The target is UPF0102 protein DHV25_02335, from the Parcubacteria group, and its name places it in a protein family of uncharacterized function.

Target sequence: MRLATRSASLPTCETYYQALGRIGERIAFDFVRQHGYEVVDQHVTAREGELDLIALDQGEFVFIEVKTRRSRLFGEPEYALTPFKLQRIRRAIAKYVQRHGIINQPYRLDCICIVISHFRSDVRHYIGCG

The binder we start from is a nanobody, a single antibody domain that reaches its target with three loops, CDR1 to CDR3, and here with some framework residues too.

Starting design: QVQLQESGGGLVQPGGSLRLSCSASGSVSNIYRMGWYRQALGKQRELVANIRSGGKANYIDSVKGRFTISRDNAKNMVYLQMNSLKPEDTAVYFCNAQIRRGSLDVEIEYYWGQGTQVTVSS

Predicted complex (target, then binder):
């Protein structure tokens, strides 16, 4: 009998919401690629904030905030970002643009909102939402 | 609520030509972009060409110079002229429409046709 030394999958320190967000980011990655975007970077973290997904759409840089939920929000547009969150994203974009020399190229901020329910996902894409 | 109808597929010899057509009907007043994608047997669907409402076209490298995308905004039609066809162009070709929705026209809804077969064989 061989001792099954599959590296036991140690419980990660991930919260439920971190795991849900990771799933959503994979869905968003597949979605934009299937629709002709070229993904150039993912999950860029810095002190200023995080950039979930960065893609090219016919020469335009598109910074994409991915929001993932189990159900739809009540009352407000699902793509809405708080002023605080938007400021953090804008600072992260500015840093990324400076670091990678993207100074004279057009860019925009989009939102992809994903609702994961049971065995399916509902993906919605909002252009220029920031 | 939006329907896409493709036509123009078929069997053609290498070097031949085909013209694909796609009509969009229904709630189509705010089309952002239309395009053609293809899926060869055993492969994932890939972009071939798209065109924005303002007429700016984009092509993948393998079809540049051979394929031309055009659109008729008044009729919500998009066309793909395919010249100098090669066996590797064999695929099911799908029409795609991207339509702006919502009160601020910021949501993009993606619609797909059912596909038309293009077969290039000697």
């Amino acid at each position: 009998m061989r001792l099954a030394t599959r590296s036991a999958s140690l419980p990660t320190c991930e919260t439920y919401y971190q795991a849900l967000g990771r799933i959503g980011e994979r869905i968003a990655f597949d979605f934009v690629r299937q629709h002709g975007y070229e993904v150039v970077d993912q999950h860029v973290t810095a002190r200023e904030g995080e950039l979930d997904l960065i893609a090219l759409d016919q020469g335009e840089f598109v910074f994409i905030e991915v929001k993932t939920r189990r159900s739809r929000l009540f009352g407000e547009p699902e793509y809405a970002l708080t002023p605080f969150k938007l400021q953090r994203i804008r600072r992260a974009i500015a840093k990324y643009v400076q670091r990678h020399g993207i100074i004279n190229q057009p860019y925009r901020l989009d939102c992809i909102c994903i609702v994961i329910s049971h065995f399916r996902s509902d993906v919605r894409h909002y252009i220029g939402c920031g | 609520q939006v329907q896409l109808q493709e036509s123009g597929g078929g069997l053609v010899q290498p070097g031949g030509s085909l013209r694909l057509s796609c009509s969009a009907s229904g709630s189509v007043s705010n089309i952002y972009r239309m395009g053609w994608y293809r899926q060869a047997l055993g492969k994932q669907r890939e972009l071939v060409a798209n065109i924005r409402s303002g007429g700016k076209a984009n092509y993948i490298d393998s079809v540049k110079g051979r394929f031309t995308i055009s659109r008729d905004n008044a009729k919500n039609m998009v066309y793909l002229q395919m010249n100098s066809l090669k066996p590797e162009d064999t695929a099911v070709y799908f029409c795609n429409a991207q339509i702006r929705r919502g009160s601020l026209d910021v949501e993009i809804e993606y619609y797909w046709g059912q596909g038309t077969q293009v077969t290039v064989s000697s």

Residue numbers simply count along each chain. Nothing here has been tested at the bench: the structures and the verdicts on binding all come from computation.

Let's look at how the starting design sits. In CDR1, the binder's Arg33 forms a salt bridge with the target's Asp57 and a hydrogen bond to its Gln58, while Tyr32 rests against the target's Ile127. In CDR2, Arg52 also pairs with Asp57 and Gln58, though the target's Arg108, of like charge, is close by. Asn50 hydrogen-bonds to Gln58, and Asn58 lies against it. CDR3 runs along the target's strand: the binder's Val106 and Ile108 make backbone-to-backbone hydrogen bonds with the target's Ile127 and His125. Tyr110 covers the target's Phe31, His35 and His125 and hydrogen-bonds to His125. From the framework, Tyr37 and Trp112 lean on His35, and Leu47 sits on Gly36.

The first design carries three swaps: asparagine 58 to aspartate, glutamate 107 to asparagine, and tyrosine 110 to glutamate. It is predicted to bind far worse, so the starting design remains the running best. Asn58 lay on the target's Gln58, Glu107 on Tyr126, and Tyr110 on Phe31, His35 and His125; for the replacements, the model finds no placement it trusts. One likely factor is that glutamate has much less surface than tyrosine to cover that patch, but the three swaps can't be separated.

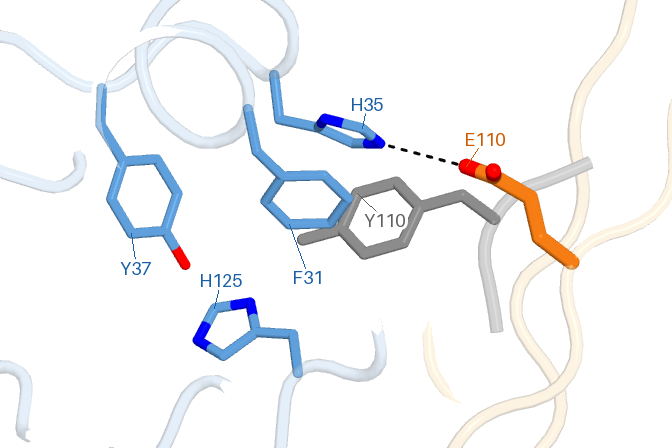
Tyrosine 110 to glutamate, with the old side chain in gray, the new one in orange, and the target's Phe31, His35, Tyr37 and His125 in blue. In every panel, a dashed line is a polar contact in that particular model; the text follows the consensus of the predictions, so the two can differ.

Next come tyrosine 32 to histidine, asparagine 50 to leucine, and tyrosine 110 to arginine. Predicted affinity decreases by a large margin, and the running best is unchanged. Here Tyr32 gives up its place against the target's Ile127, Asn50 its hydrogen bond to Gln58, and Tyr110 its broad contact, with no reliable pose for any newcomer. Leucine's side chain cannot hydrogen-bond, which may be part of the trouble, though any of the three could be responsible.

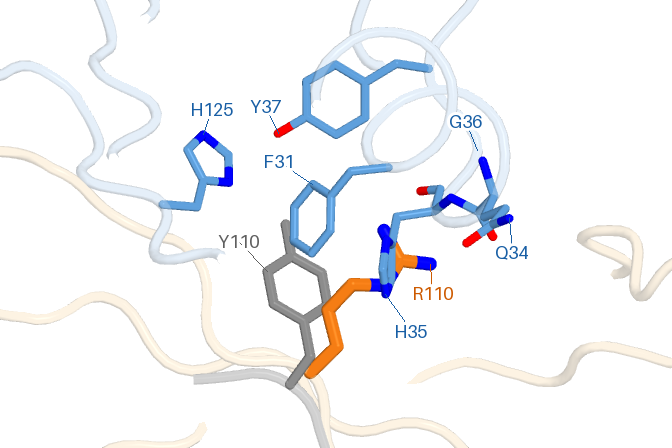
Tyrosine 110 to arginine, laid onto the earlier design's pose, near the target's Phe31, Gln34, His35, Gly36, Tyr37 and His125.

The third design pairs arginine 52 to threonine with isoleucine 108 to aspartate. It comes out far behind in the prediction and is dropped. Arg52 had its salt bridge to the target's Asp57, and Ile108 packed against Ile127; the model cannot confidently place either replacement. Aspartate's negative charge is probably a poor match for the greasy Ile127, but the pair was only tried together.

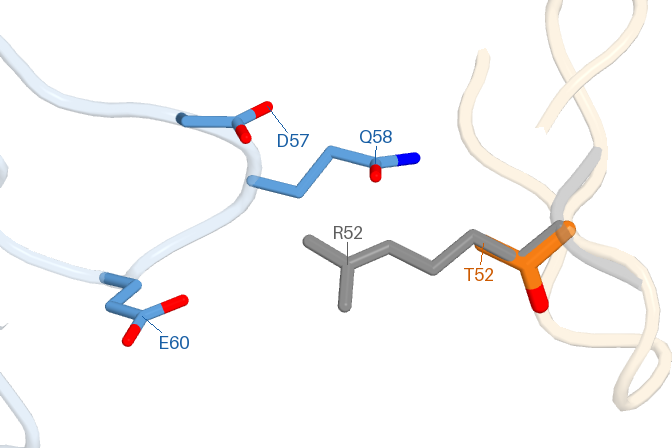
Arginine 52 to threonine, laid onto the earlier design's pose, near the target's Asp57, Gln58 and Glu60.

Then we have tyrosine 32 to phenylalanine, asparagine 96 to threonine, and tyrosine 110 to asparagine. This design ranks far worse, and the running best stands. Before the swaps, Tyr32 packed on the target's Ile127, Asn96 only grazed His35, and Tyr110 covered its patch of three residues. None of the new side chains gets a dependable pose. Asparagine is small, so it likely covers less at position 110, yet the result belongs to the whole set.

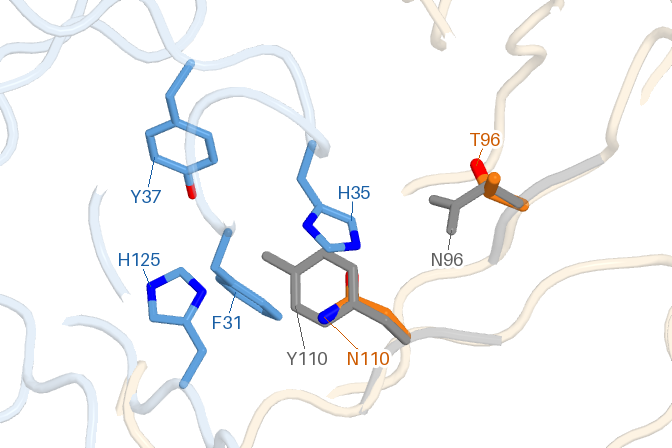
Tyrosine 110 to asparagine and asparagine 96 to threonine, laid onto the earlier design's pose, near the target's Phe31, His35, Tyr37 and His125.

Now a single swap, tyrosine 32 to phenylalanine. It is predicted to impair binding, and the starting design still leads. The only chemical change is the loss of one hydroxyl group. Tyr32's listed contact was packing on the target's Ile127, which phenylalanine should also be able to do, so the contacts don't explain the drop; the model simply loses confidence in the pose.

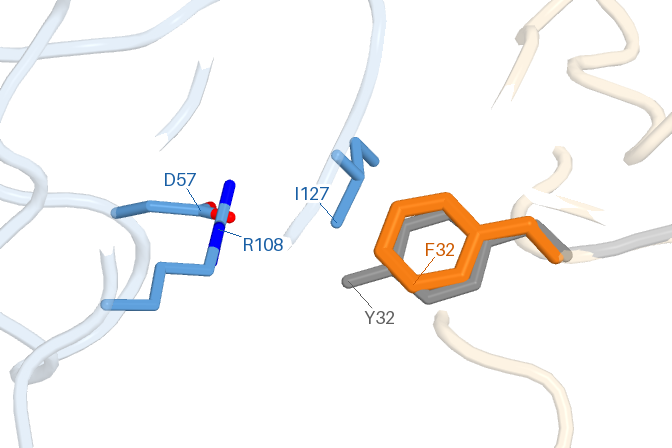
Tyrosine 32 to phenylalanine, near the target's Asp57, Arg108 and Ile127.

The next design takes valine 28 to threonine and alanine 57 to threonine. Predicted affinity is essentially unchanged, and the swaps are not kept. Residue 28 has no steady contact with the target before or after, and residue 57 had only brushed Gln58. A flat result seems natural for positions at the margin of the interface.

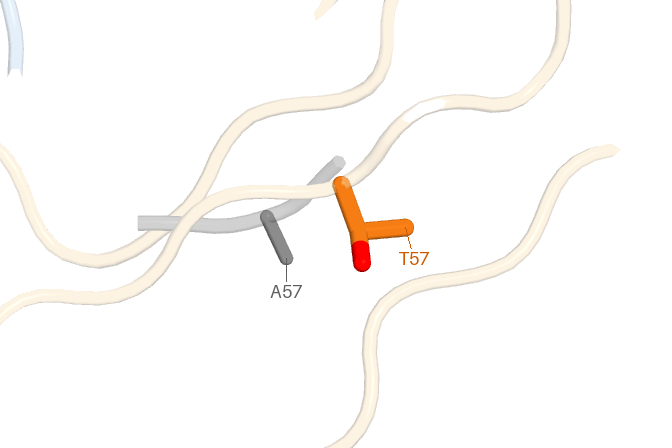
Alanine 57 to threonine, with no target residue close enough to be drawn.

Valine 106 to proline comes next, alone. It is predicted to bind about as well as the running best, which stays in place. Proline keeps the backbone hydrogen bond with the target's Ile127 and the packing on Tyr79, and adds contact with Tyr126. With so much of the old contact retained, a small effect is plausible.

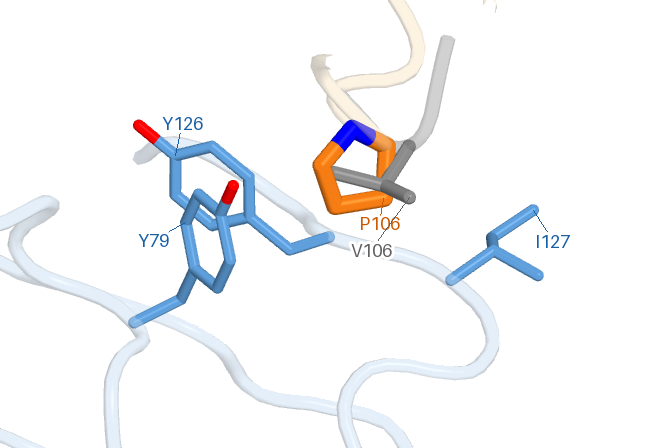
Valine 106 to proline, near the target's Tyr79, Tyr126 and Ile127.

Isoleucine 108 to leucine is also tried alone. This design is predicted to improve binding, and it becomes the running best. The backbone hydrogen bond with the target's His125 and the packing on Ile127 both remain, and leucine now also packs on His125. Leucine has the same size and greasiness as isoleucine but a different shape, which may let it reach both residues.

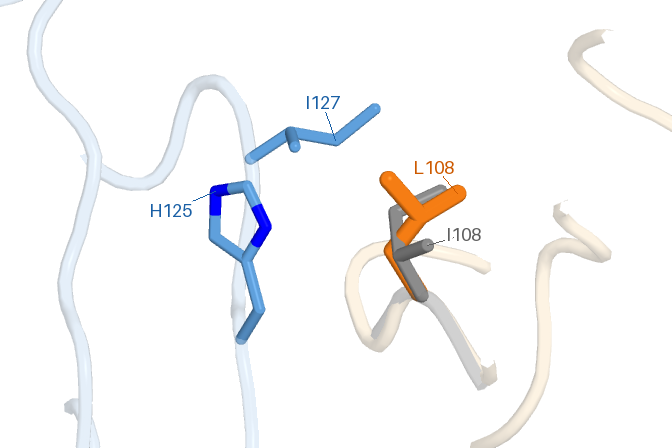
Isoleucine 108 to leucine, near the target's His125 and Ile127.

On top of that leucine come aspartate 105 to phenylalanine and glutamate 107 to valine. The pair comes out ahead in the prediction and is carried forward. Asp105 had no steady contact, whereas Phe105 packs on the target's Tyr79 and Tyr126. Residue 107 gives up a salt bridge with Arg124 but still rests on Tyr126. The new aromatic surface at 105 may outweigh the lost charge pair, though the two swaps were not tested apart.

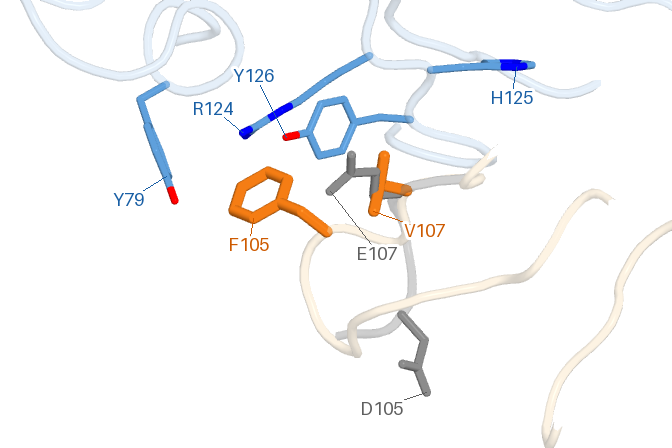
Glutamate 107 to valine and aspartate 105 to phenylalanine, near the target's Tyr79, Arg124, His125 and Tyr126.

The next three swaps are arginine 52 to lysine, asparagine 58 to tyrosine, and valine 106 to leucine. Together they are predicted to bind far worse, and the running best holds. Arg52 had salt bridges with the target's Asp57 and Glu60; Lys52 only skims Gln58 and Glu60. Tyr58 still packs on Gln58. Leu106 keeps its backbone hydrogen bond with Ile127 but loses the side-chain packing there. The blame can't yet be divided.

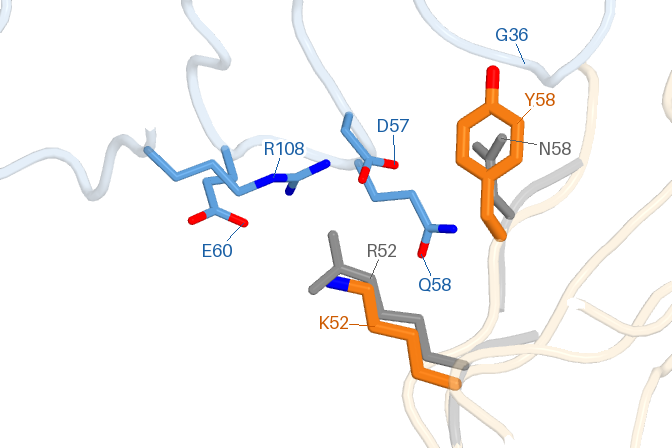
Arginine 52 to lysine and asparagine 58 to tyrosine, near the target's Gly36, Asp57, Gln58, Glu60 and Arg108.

A narrower version leaves Arg52 alone and keeps asparagine 58 to tyrosine and valine 106 to leucine. Predicted affinity again decreases sharply, and nothing is carried forward. So the large loss doesn't require the lysine. Tyr58 still lies on the target's Gln58, while Leu106 again loses its packing on Ile127. Leucine is larger than valine and may fit less well, but that remains a suspicion.

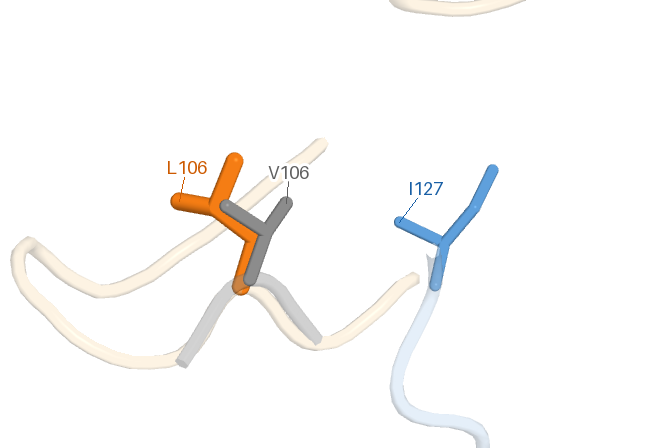
Valine 106 to leucine, near the target's Ile127.

Next are arginine 33 to asparagine, arginine 52 to threonine, and valine 106 to isoleucine. The design ranks far worse, leaving the running best as it was. Both arginines had salt bridges with the target's Asp57, and Val106 packed on Ile127; the model gives no trustworthy pose for the replacements. Neutral asparagine cannot form Arg33's salt bridge, a likely contributor in a bundle that hides each swap's share.

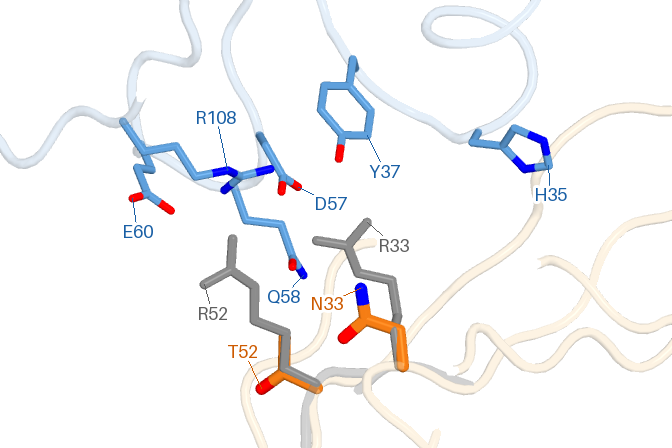
Arginine 52 to threonine and arginine 33 to asparagine, laid onto the earlier design's pose, near the target's His35, Tyr37, Asp57, Gln58, Glu60 and Arg108.

Asparagine 58 to tyrosine returns, now with arginine 100 to leucine and valine 107 back to glutamate. This set is predicted to bind better and becomes the running best. Tyr58 packs on the target's Gln58, as Asn58 did, and Leu100 just reaches Ile127. Glu107 now touches Arg124 as well as Tyr126, and its negative charge suits that arginine, a possible part of the gain. No single swap can claim it.

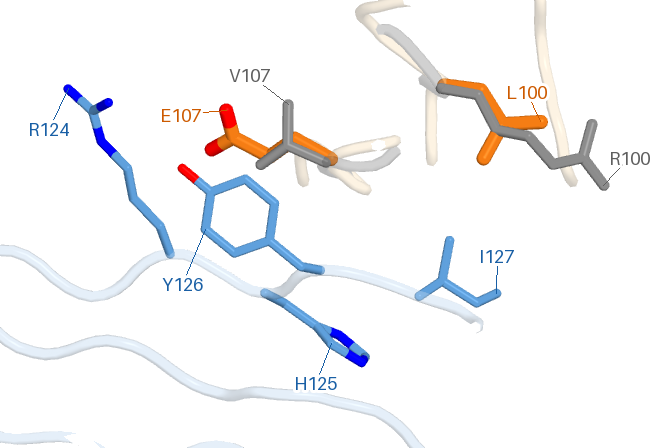
Valine 107 to glutamate and arginine 100 to leucine, near the target's Arg124, His125, Tyr126 and Ile127.

From there we take arginine 52 to lysine, glutamine 98 to glutamate, and tyrosine 110 to arginine. Predicted affinity increases, and all three are carried forward. In this running best, Arg52 no longer holds a steady contact, and neither Lys52 nor Glu98 gains one. Arg110 keeps the hydrogen bond to the target's His125 and the packing on Phe31 and His35, but not the packing on His125. Arginine's long side chain may explain how it still covers much of the patch; the contacts don't show where the improvement comes from.

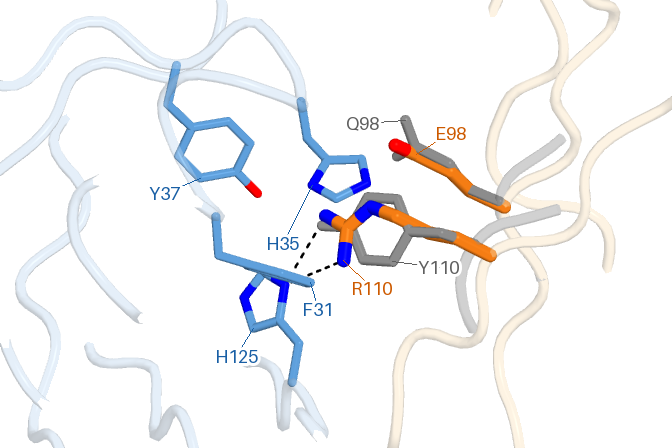
Tyrosine 110 to arginine and glutamine 98 to glutamate, near the target's Phe31, His35, Tyr37 and His125.

Now tyrosine 58 to arginine and leucine 104 to methionine. The design ranks level with the running best, which is retained. Arg58 still packs on the target's Gln58, and its side chain adds a hydrogen bond to the backbone of Gly36. Met104 loses a faint touch on Tyr79. Arginine is long and polar enough to replace tyrosine here, which may be why little changes.

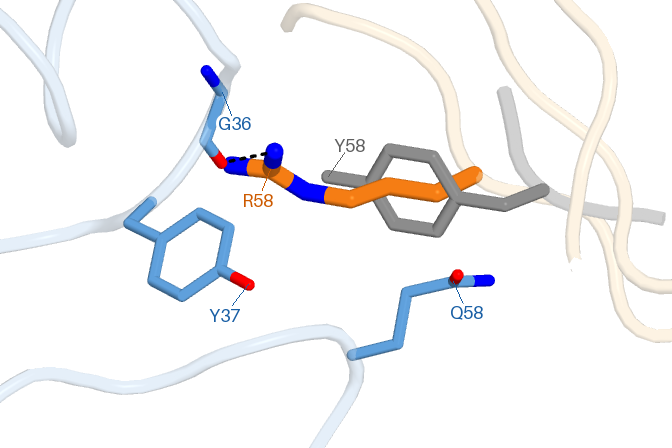
Tyrosine 58 to arginine, near the target's Gly36, Tyr37 and Gln58.

Arginine 33 to lysine is a lone swap. It is predicted to bind worse, and the running best keeps its arginine. Lysine preserves the salt bridge with the target's Asp57 but loses the hydrogen bond to Gln58. Arginine's charged group has more hydrogen-bonding capacity, which probably lets it serve both neighbors.

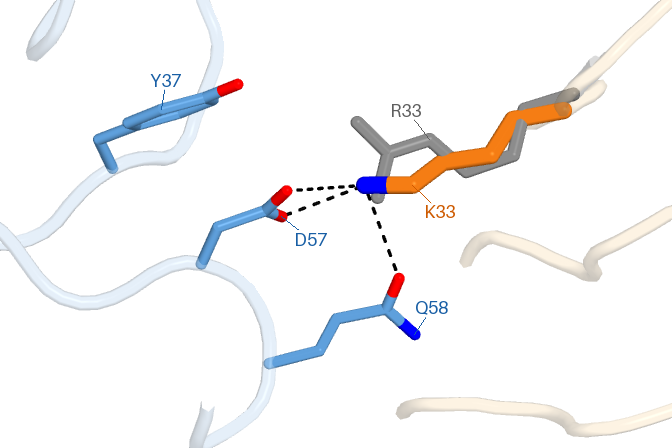
Arginine 33 to lysine, near the target's Tyr37, Asp57 and Gln58.

The overall best is therefore the design that brought in Lys52, Glu98 and Arg110, and it is predicted to bind far better than the starting design.

Final design: QVQLQESGGGLVQPGGSLRLSCSASGSVSNIYRMGWYRQALGKQRELVANIKSGGKAYYIDSVKGRFTISRDNAKNMVYLQMNSLKPEDTAVYFCNAEILRGSLFVELERYWGQGTQVTVSS

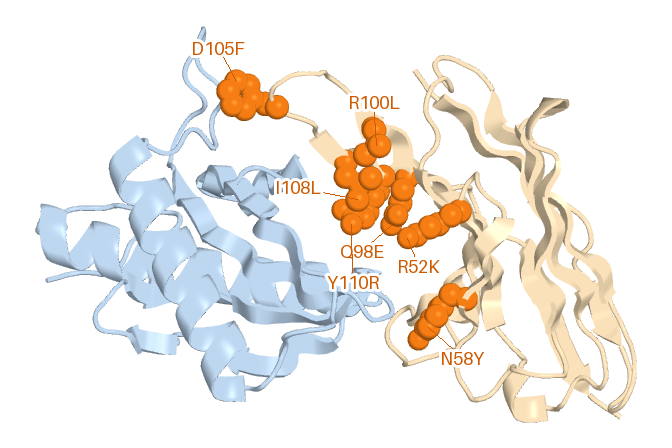
The whole final complex, with the target in pale blue, the binder in pale orange, and the side chains that differ from the start as orange spheres.

So what does this target want from a binder? The predictions favor arginine at 33, facing Asp57 and Gln58: lysine alone did worse, and asparagine sat in a failing set. At 108 they favor a greasy side chain, leucine over isoleucine, along His125 and Ile127; aspartate appeared only in a failing pair. Phenylalanine at 105 looks useful beside Tyr79, though it arrived with another swap.

At 106, valine and proline are both tolerated. Leucine is best avoided: it was in two failing sets, and its partner Tyr58 later appeared in a better design. Position 110 seems to need reach across Phe31 and His35, from tyrosine or, in the later background, arginine; the shorter glutamate and asparagine appeared only in failing sets. Position 58 accepts tyrosine or arginine over Gln58. Glutamate at 107 suits Arg124, but valine also featured in an improvement, so that preference is loose.

Two cautions remain. Tyr32 is worth keeping, since phenylalanine alone did worse, even though the contacts don't say why. Asn50 still hydrogen-bonds to Gln58 in the final model, and leucine there was tried only in a failing set. Arg52 looked central at first, yet lysine was accepted once its contacts had faded: a residue's importance can change as the design around it changes.